# Nanobody design against a DUF1266 domain-containing protein

## Sequences and site

Target, a DUF1266 domain-containing protein from Bacillota: MSREELTKIIMDLFKTNKSVEAKLNLIFGGEDYGTTLLEKYKKRMYKIFNPSDIVRTGFSLEEAQRALSEFADICDSGRWYGDLALYFAECATDFTMCYGDINEKFYDVLGDAYHDAIVIAGKDEELYQLWKDRLEYILHEFSGFGWGMGDYITEEYYSLPWIEEE

Starting binder, a nanobody (VHH): QVQLVESGGGLVQAGGSLRLSCAASGITLRGYVVGWYRQAPGKERELVAGILVSVAKTYYADSVKGRFTISRDNAKNTVYLQMNSLKPEDTAVYYCAARDIATTEFAYWGQGTQVTVSS

Predicted structure:
């Protein structure tokens, strides 16, 4: 297969597939594209978690998870994905503050998103420092919380290599 | 098995009052949004009032604001609809429905209770 044939195939995929377009733009567009795409997904996430009337229109955890998984397919794992996963956990934390106890699946999904952010922050001290207040917000809000979340979030946060003991 | 059982419907004169009850078994309503829907003959089912049971956050359709009050009793796993100043146009079958707060569609429905308001 020639370089020219390969280029044509890639360009055709780019023009006809939003996921391929986003991946290639992230590879070649750098920080500005990544920041713009992240903000777009954060806006979508925010709207899902903040319906105009929870009683009338509702909230879909499935739609929120879909937004996160779509973004994961574009970014693999890394700072962009980790930032959105942390934002997901923040939105779910705020949702709990507004509406009280939800259910076990909701908190399993929240915990999984927090874990993903913790793993990524554990590999990069600068990311940890960037996300520290956001990670600690969730830690503080779930202190003593049921569903096993208080213990889980505490164990996750204090698993970070950047945290001094005692 | 989940059941929602409505009671309290009946015949009442215009200006009168009725109190509907929705008692649940098989689920704890505290984690749910409970809605009261009504359907008159030849019309689409409409949401008239709803409550997020955990924090008692409510919704009312404009047509019933100020006349209807939705409430809950967590100890009895029951939601109520107090209907005051009833009008003939309130005549309908009233349905209780419940959904998980983390979904948009009501999964559980009662059988309905008839409310008839005579002029």
């Amino acid at each position: 297969m020639s370089r020219e044939e390969l280029t044509k195939i890639i360009m055709d995929l780019f023009k006809t597939n939003k996921s391929v377009e986003a991946k290639l733009n992230l590879i070649f567009g750098g920080e500005d594209y990544g920041t713009t795409l992240l903000e777009k997904y954060k806006k979508r996430m925010y709207k899902i978690f903040n319906p105009s009337d929870i009683v009338r229109t509702g909230f879909s955890l499935e739609e929120a998870q879909r937004a996160l998984s779509e973004f994961a397919d574009i970014c693999d794992s890394g700072r962009w994905y980790g930032d959105l996963a942390l934002y997901f956990a923040e939105c779910a934390t705020d949702f709990t503050m507004c509406y009280g106890d939800i259910n076990e699946k909701f908190y399993d999904v929240l915990g999984d998103a927090y874990h993903d952010a913790i793993v990524i922050a554990g590999k990069d001290e600068e990311l940890y420092q960037l996300w520290k207040d956001r990670l600690e917000y969730i830690l503080h809000e779930f202190s003593g919380f049921g569903w096993g979340m208080g213990d889980y979030i505490t164990e996750e946060y204090y698993s970070l290599p950047w945290i001094e003991e005692e | 098995q989940v059941q929602l059982v409505e009671s309290g419907g009946g015949l009442v004169q215009a200006g009168g009052s009725l109190r509907l009850s929705c008692a649940a078994s098989g689920i704890t309503l505290r984690g749910y949004v409970v809605g009261w829907y009504r359907q008159a003959p030849g019309k689409e089912r409409e949401l008239v009032a709803g409550i997020l049971v955990s924090v008692a956050k409510t919704y009312y359709a404009d047509s019933v604001k100020g006349r209807f009050t939705i409430s809950r009793d967590n100890a009895k796993n029951t939601v109520y609809l107090q209907m005051n100043s009833l009008k003939p146009e309130d005549t309908a079958v009233y349905y209780c429905a419940a959904r998980d707060i983390a979904t948009t569609e009501f999964a559980y429905w009662g059988q309905g209770t008839q409310v008839t308001v005579s002029s």

The site combined a target loop running from Asp53 to Ser60, a second loop from Asp101 to Asn103, and nearby helical residues including Leu61, Phe95, Tyr99, Lys105 and Phe106. The starting binder met it mainly with CDR2 and CDR3. Residues are numbered sequentially along each chain, without an antibody numbering scheme.

All structures and effects on binding here were computational predictions, not measurements. Each variant was made from, and compared with, the best design up to that point, called the parent.

## Around target Val55 and Tyr99

The interface predicted for Val33Phe/Arg99Lys/Ile101Val was far worse than the parent's. In the parent, CDR1 Val33 rested on target Val55, CDR3 Arg99 hydrogen-bonded to the backbone of target Ile54 and Val55, and CDR3 Ile101 lay against target Ile54, Phe95, Tyr99 and Ile102. The variant could not be placed reliably on the target, and the loss could not be assigned to any one change.

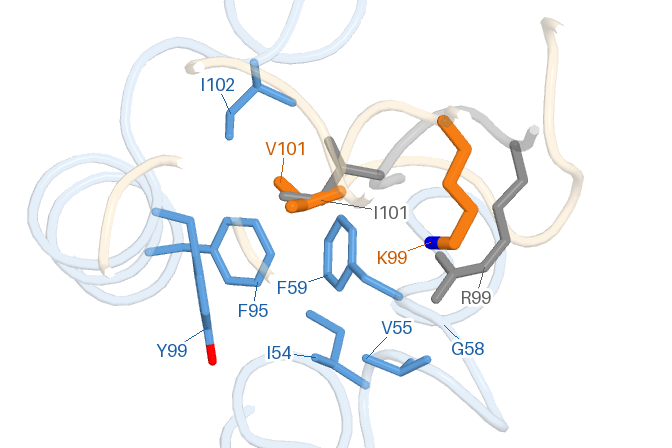
Ile101Val and Arg99Lys near target Ile54, Val55, Phe95 and Tyr99, with old side chains in gray, new ones in orange and target residues in blue. These views use one predicted model apiece and draw its polar contacts as dashes; the text counts only contacts that most of the models share.

Ser54Pro, in CDR2, was judged unfavorable for predicted binding. The serine had hydrogen-bonded to the backbone of target Tyr99, whereas proline made no lasting contact. Proline cannot donate a hydrogen bond and also restricts the backbone, so either the lost contact or a distorted loop may have been responsible.

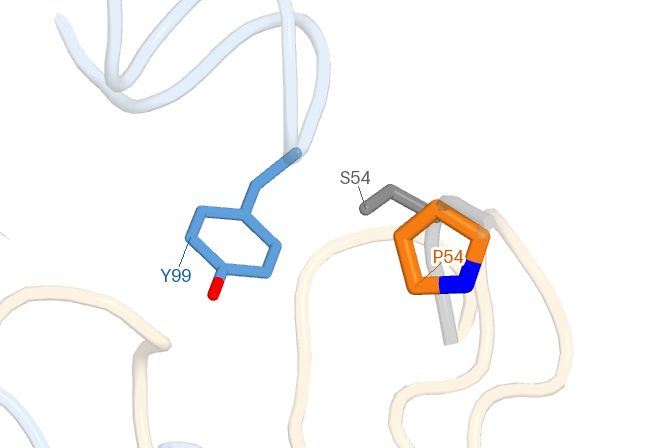
Ser54Pro beside target Tyr99.

For Tyr59Asp, also in CDR2, the prediction was weaker binding. The tyrosine had lain against target Val55 and Arg56. Aspartate kept the Val55 contact and formed a salt bridge with Arg56, but it also brought a negative charge close to target Asp53.

Elsewhere, binder Arg30 gained a salt bridge with target Asp101 and binder Tyr60 a backbone hydrogen bond to target Arg56, while framework Leu47 lost contact with that arginine. The new polar contacts apparently did not make up for the missing ring and the charge repulsion.

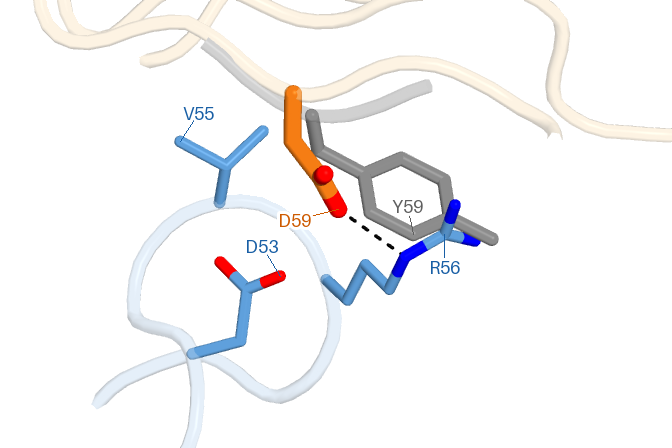
Tyr59Asp with target Asp53, Val55 and Arg56.

With Ser54Thr/Val55Ile/Lys57Tyr in CDR2, the binder's hold was expected to tighten. Lys57 had rested on target Ile54 and Val55. Tyrosine kept both contacts and also lay against target Asp53 and hydrogen-bonded to it, a good use of a ring tipped with a hydroxyl. Binder Ile55 sat on target Tyr99, as valine had. Thr54 gave up the serine's hydrogen bond and only grazed target Tyr99, Gly100 and Asp101, and binder Leu47 lost contact with target Arg56.

Tyr57 showed the clearest gain in contacts, but this variant could not separate the three changes. It became the parent.

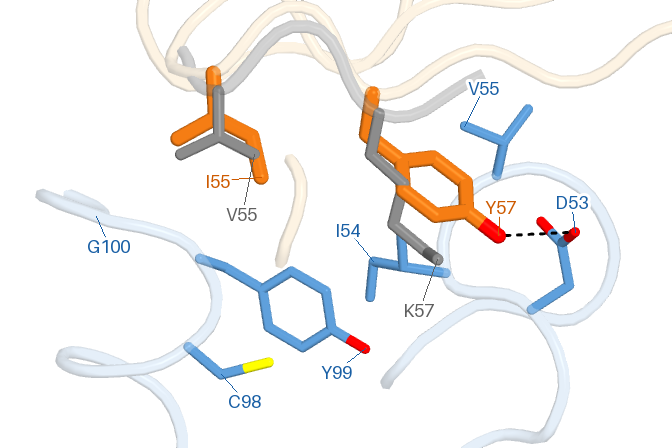
Lys57Tyr and Val55Ile with target Asp53, Ile54, Val55 and Tyr99.

## The tip of CDR3

Ile101Val on its own seemed to hurt modelled binding. Isoleucine had reached target Ile54, Phe95, Tyr99 and Ile102, while valine, one carbon shorter, retained only the two isoleucines. This hydrophobic patch appeared to need a side chain long enough to engage its aromatic residues too.

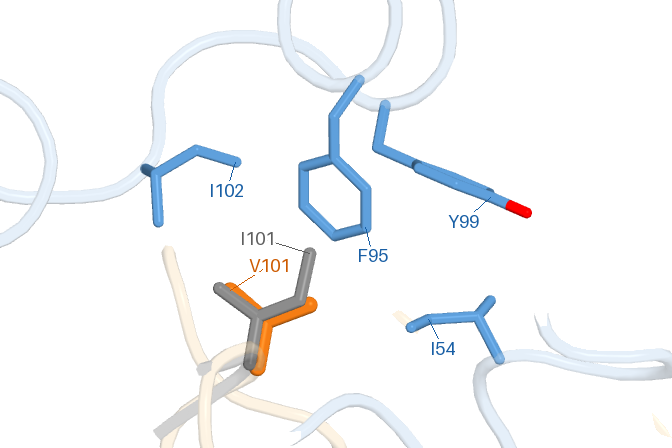
Ile101Val among target Ile54, Phe95, Tyr99 and Ile102.

Thr103Val gave a better predicted interface than the parent's and was carried forward. Both residues made the same backbone-to-backbone hydrogen bond with target Phe59, and the only new contact was a salt bridge elsewhere, between binder Arg30 and target Asp101. Valine has much the same shape as threonine, with a methyl in place of the hydroxyl. The local contacts did not explain why that helped.

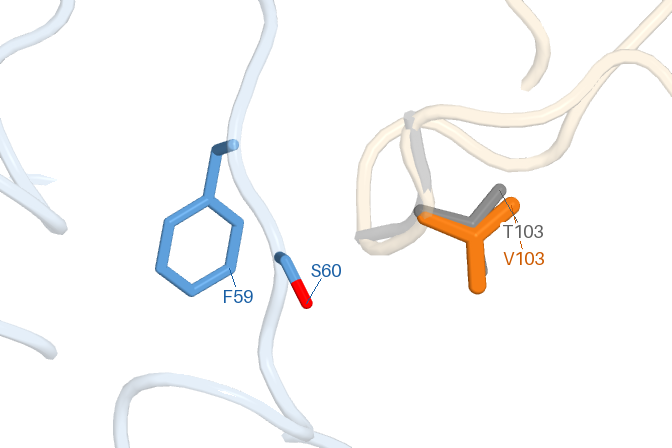
Thr103Val beside target Phe59 and Ser60.

## CDR1 and CDR2

The computed call on Tyr57Asn was unfavorable. Tyrosine had covered target Asp53, Ile54 and Val55 and hydrogen-bonded to Asp53, while asparagine only brushed Val55. The salt bridge from binder Arg30 disappeared as well. Asparagine can form hydrogen bonds, but it probably lacked the reach and flat surface needed here.

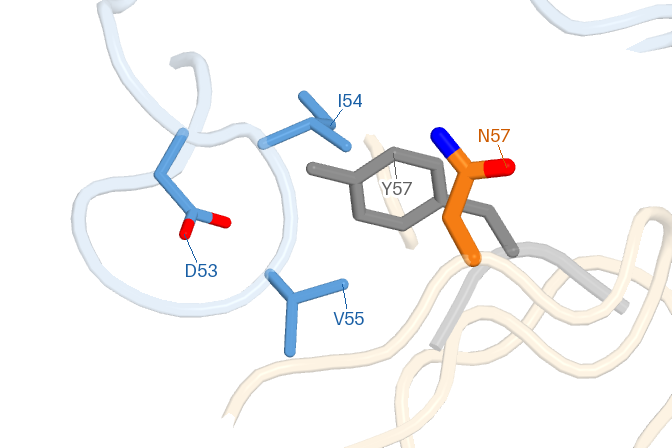
Tyr57Asn with target Asp53, Ile54 and Val55.

For Gly31Thr, in CDR1, the prediction was essentially no change in binding. Glycine had only skimmed target Ile102, and threonine made no consistent contact. Binder Leu47 returned to target Arg56 without evident benefit. Position 31 seemed to lie at the rim of the interface, and the parent kept its glycine.

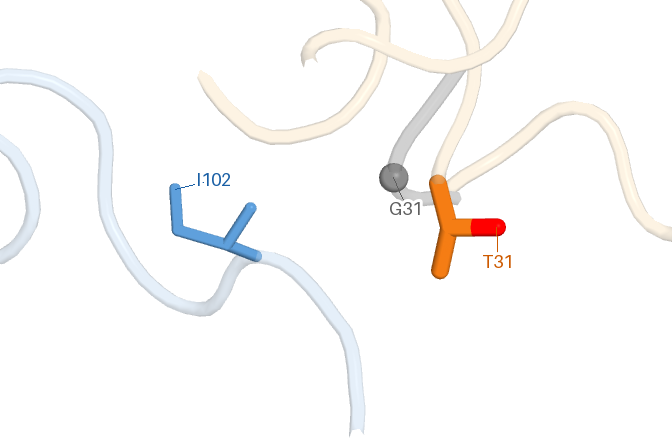
Gly31Thr near target Ile102.

With Gly50Ala in CDR2, the hold was expected to loosen sharply. Alanine pressed against target Val55, which glycine had hardly reached, but binder Tyr57 lost its hydrogen bond to target Asp53 and binder Arg30 lost its salt bridge. The likely reading was that there was no room for even a methyl group, and that the extra contact came from crowding that shifted the interface.

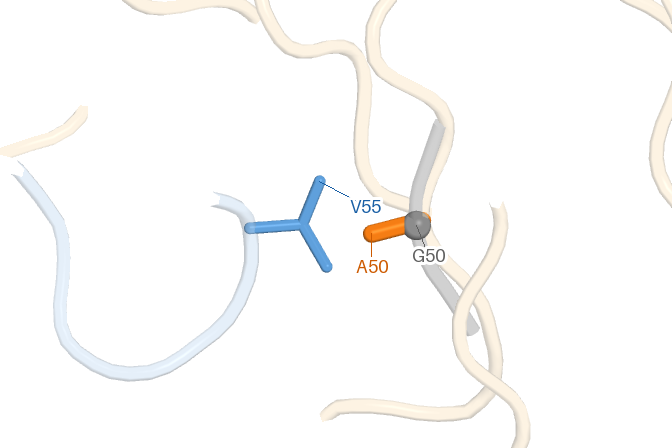
Gly50Ala beside target Val55.

Leu52Phe, in CDR2, looked neutral for predicted binding and was not kept. Both side chains rested on target Tyr99, so the position appeared to accept a larger hydrophobic group without profiting from it. The salt bridge from binder Arg30 was lost here with no clear penalty, which suggested that it contributed little.

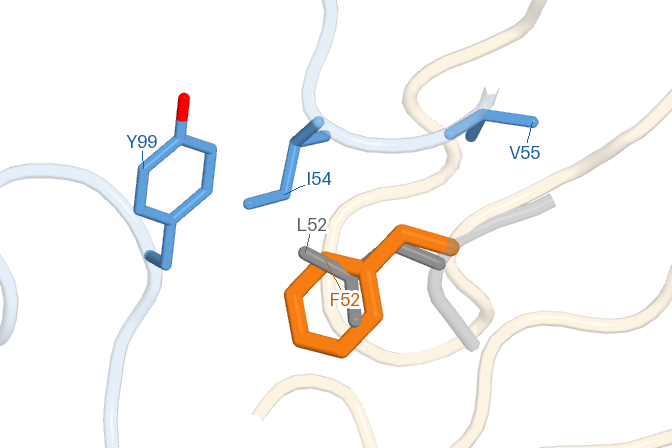
Leu52Phe with target Ile54, Val55 and Tyr99.

## Binder position 99 and the CDR2 face

The interface modelled for Arg99Tyr was far worse than the parent's. Arginine had hydrogen-bonded to the backbone of target Ile54 and Val55, and with tyrosine no dependable binding arrangement emerged. Arginine's long, flexible side chain ends in several hydrogen-bond donors suited to backbone carbonyls, which a rigid ring with one hydroxyl probably could not imitate.

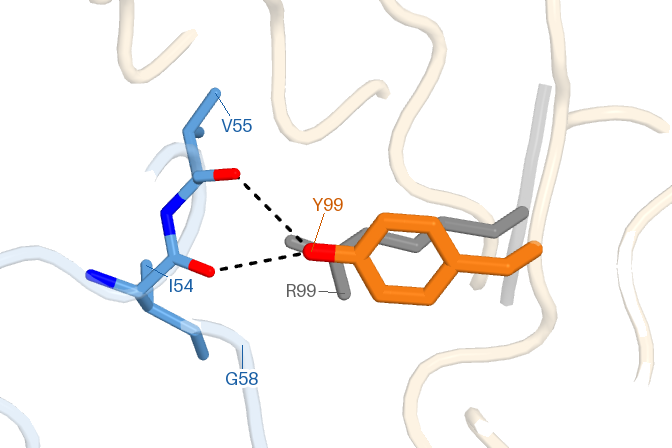
Arg99Tyr with target Ile54, Val55 and Gly58.

Ile55Glu, in CDR2, was rated unfavorable for predicted binding. Glutamate still lay against target Tyr99, but the nearby binder Tyr57 shifted. It left target Asp53 and Val55, losing its hydrogen bond to Asp53, and instead contacted target Tyr99 and hydrogen-bonded to the backbone of target Cys98. A charge seemed to suit this spot less well than a hydrophobic side chain, perhaps partly by unsettling Tyr57.

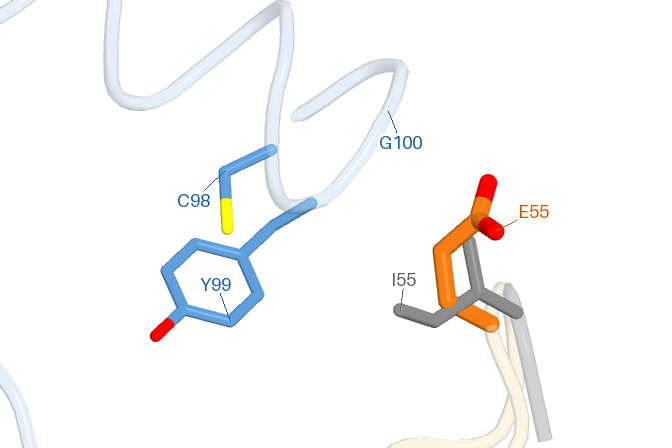
Ile55Glu with target Cys98, Tyr99 and Gly100.

For Arg99Gln, the prediction was much weaker binding. Glutamine kept no stable target contact, so the hydrogen bonds to the backbone of target Ile54 and Val55 were gone. Binder Tyr57 also lost its bond to target Asp53, and binder Val103 its backbone bond to target Phe59. Binder Thr54 settled onto target Gly100, while binder Glu105 came close to the like charge of target Glu62.

A shorter, neutral donor was apparently no substitute. The losses in both CDR2 and CDR3 suggested that Arg99 helped position the whole binder.

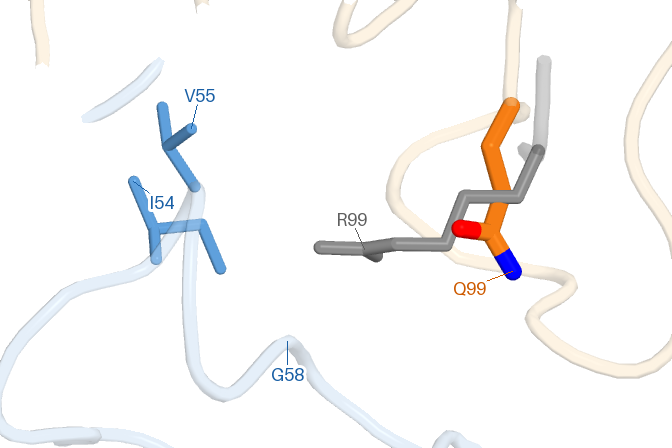
Arg99Gln with target Ile54, Val55 and Gly58.

With Thr54Ser/Tyr57Lys/Ile101Val, the predicted hold loosened greatly. Ser54 regained its hydrogen bond to the backbone of target Tyr99. Lys57 stayed on target Ile54 and Val55 but did not engage Asp53, and Val101 kept target Ile54, Phe95 and Ile102 while losing Tyr99. Ile101Val alone had cost less in an earlier parent, so the CDR2 reversions may have added to the damage, though their shares could not be separated.

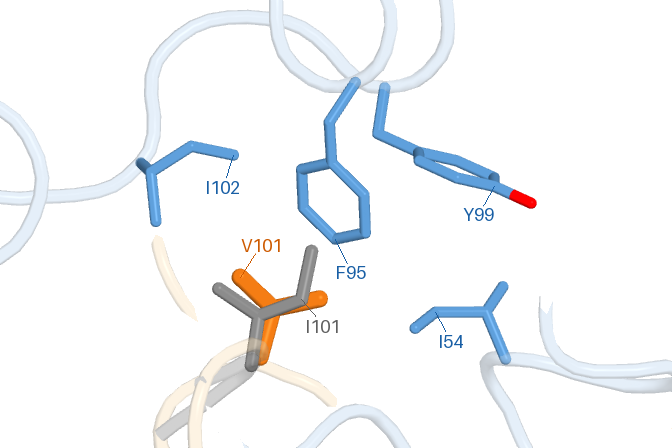
Ile101Val with target Ile54, Phe95, Tyr99 and Ile102.

## CDR3 and CDR1 around target Phe59 and Ile102

Asp100Thr/Ile101Glu/Thr104Tyr, all in CDR3, seemed to hurt modelled binding severely. In the parent, Asp100 hydrogen-bonded to target Asn103, Ile101 occupied the hydrophobic patch, and Thr104 rested on target Gly58. The variant yielded no trustworthy placement on the target. A charged glutamate facing that patch was a plausible cause, but the other two changes could also have contributed.

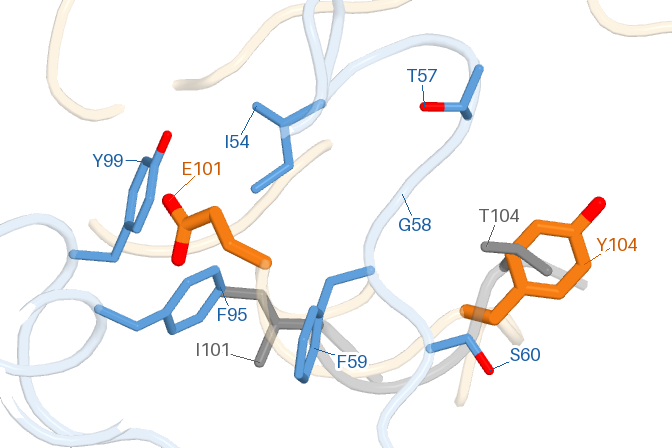
Ile101Glu and Thr104Tyr with target Ile54, Gly58, Phe59, Phe95 and Tyr99.

Ala102Ile was predicted to make a better interface than the parent's and was carried forward. Alanine had touched target Phe59 and formed a backbone-to-backbone hydrogen bond with target Leu61. Isoleucine preserved both and extended its side chain against target Leu61, Lys105 and Phe106. Binder Thr104 also picked up a contact with target Phe59. The larger side chain probably filled hydrophobic space that alanine had left open, without disturbing the backbone pairing.

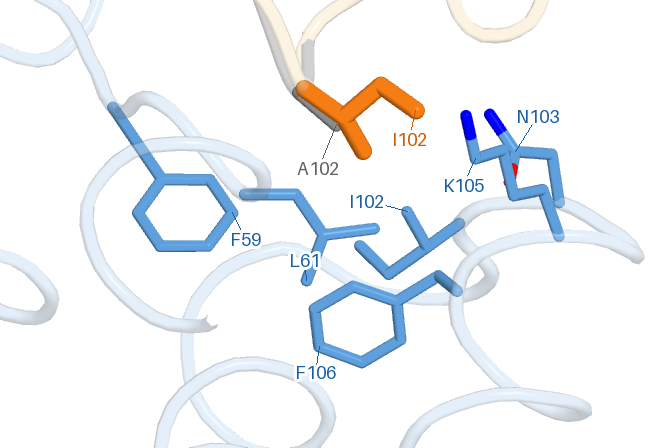
Ala102Ile among target Phe59, Leu61, Lys105 and Phe106.

The computed call on Gly31Tyr was neutral, and the change was not kept. Glycine had no consistent contact in this parent, and even the large tyrosine only grazed target Ile102. As with threonine, this suggested that position 31 had little to offer the interface.

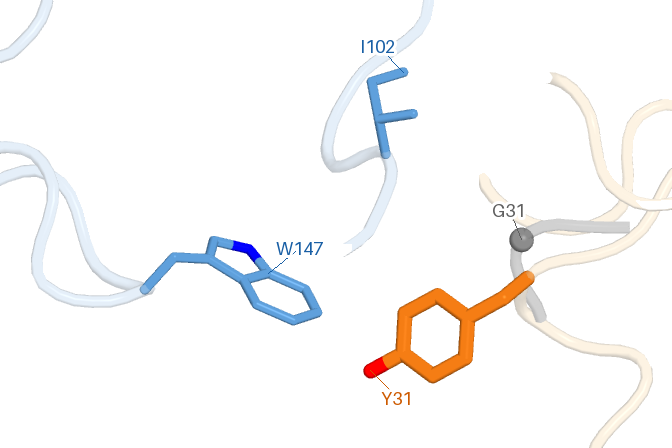
Gly31Tyr near target Ile102 and Trp147.

## The final design

The best design carried Ser54Thr/Val55Ile/Lys57Tyr/Ala102Ile/Thr103Val. Its predicted binding was far better than the starting binder's, and its interface was modelled with confidence.

Final sequence: QVQLVESGGGLVQAGGSLRLSCAASGITLRGYVVGWYRQAPGKERELVAGILVTIAYTYYADSVKGRFTISRDNAKNTVYLQMNSLKPEDTAVYYCAARDIIVTEFAYWGQGTQVTVSS

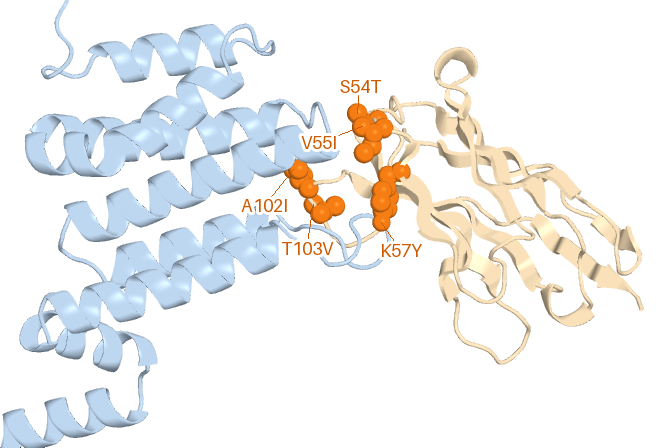
The whole final complex, with the target in pale blue, the binder in pale orange and the side chains that differ from the start as orange spheres.

## What the target wants from a binder

The predictions favored a CDR3 that combined backbone recognition with hydrophobic filling. Binder position 99 did best as arginine, bonded to the backbone of target Ile54 and Val55. Isoleucine at binder 101 spanned target Ile54, Phe95, Tyr99 and Ile102, and isoleucine at binder 102 reached target Phe59, Leu61, Lys105 and Phe106. The main chain of binder 102 and 103 paired with target Leu61 and Phe59, with valine preferred over threonine at 103. Binder Asp100 and Thr104 also made contacts but were never tested singly.

In CDR2, the predictions favored tyrosines at 57 and 59 over the target stretch from Asp53 to Arg56, hydrophobic side chains at 52 and 55 against target Tyr99, and glycine at 50 beside target Val55. Threonine at 54 and isoleucine at 55 entered only as part of a group, so their individual benefit remained uncertain.

The predictions argued against replacing binder Arg99, shortening Ile101 or Tyr57, adding bulk at 50, and placing proline at 54 or an acidic residue at 55 or 59. Larger side chains at 31 and 52 made little difference, and new salt bridges were not by themselves a dependable sign of better predicted binding.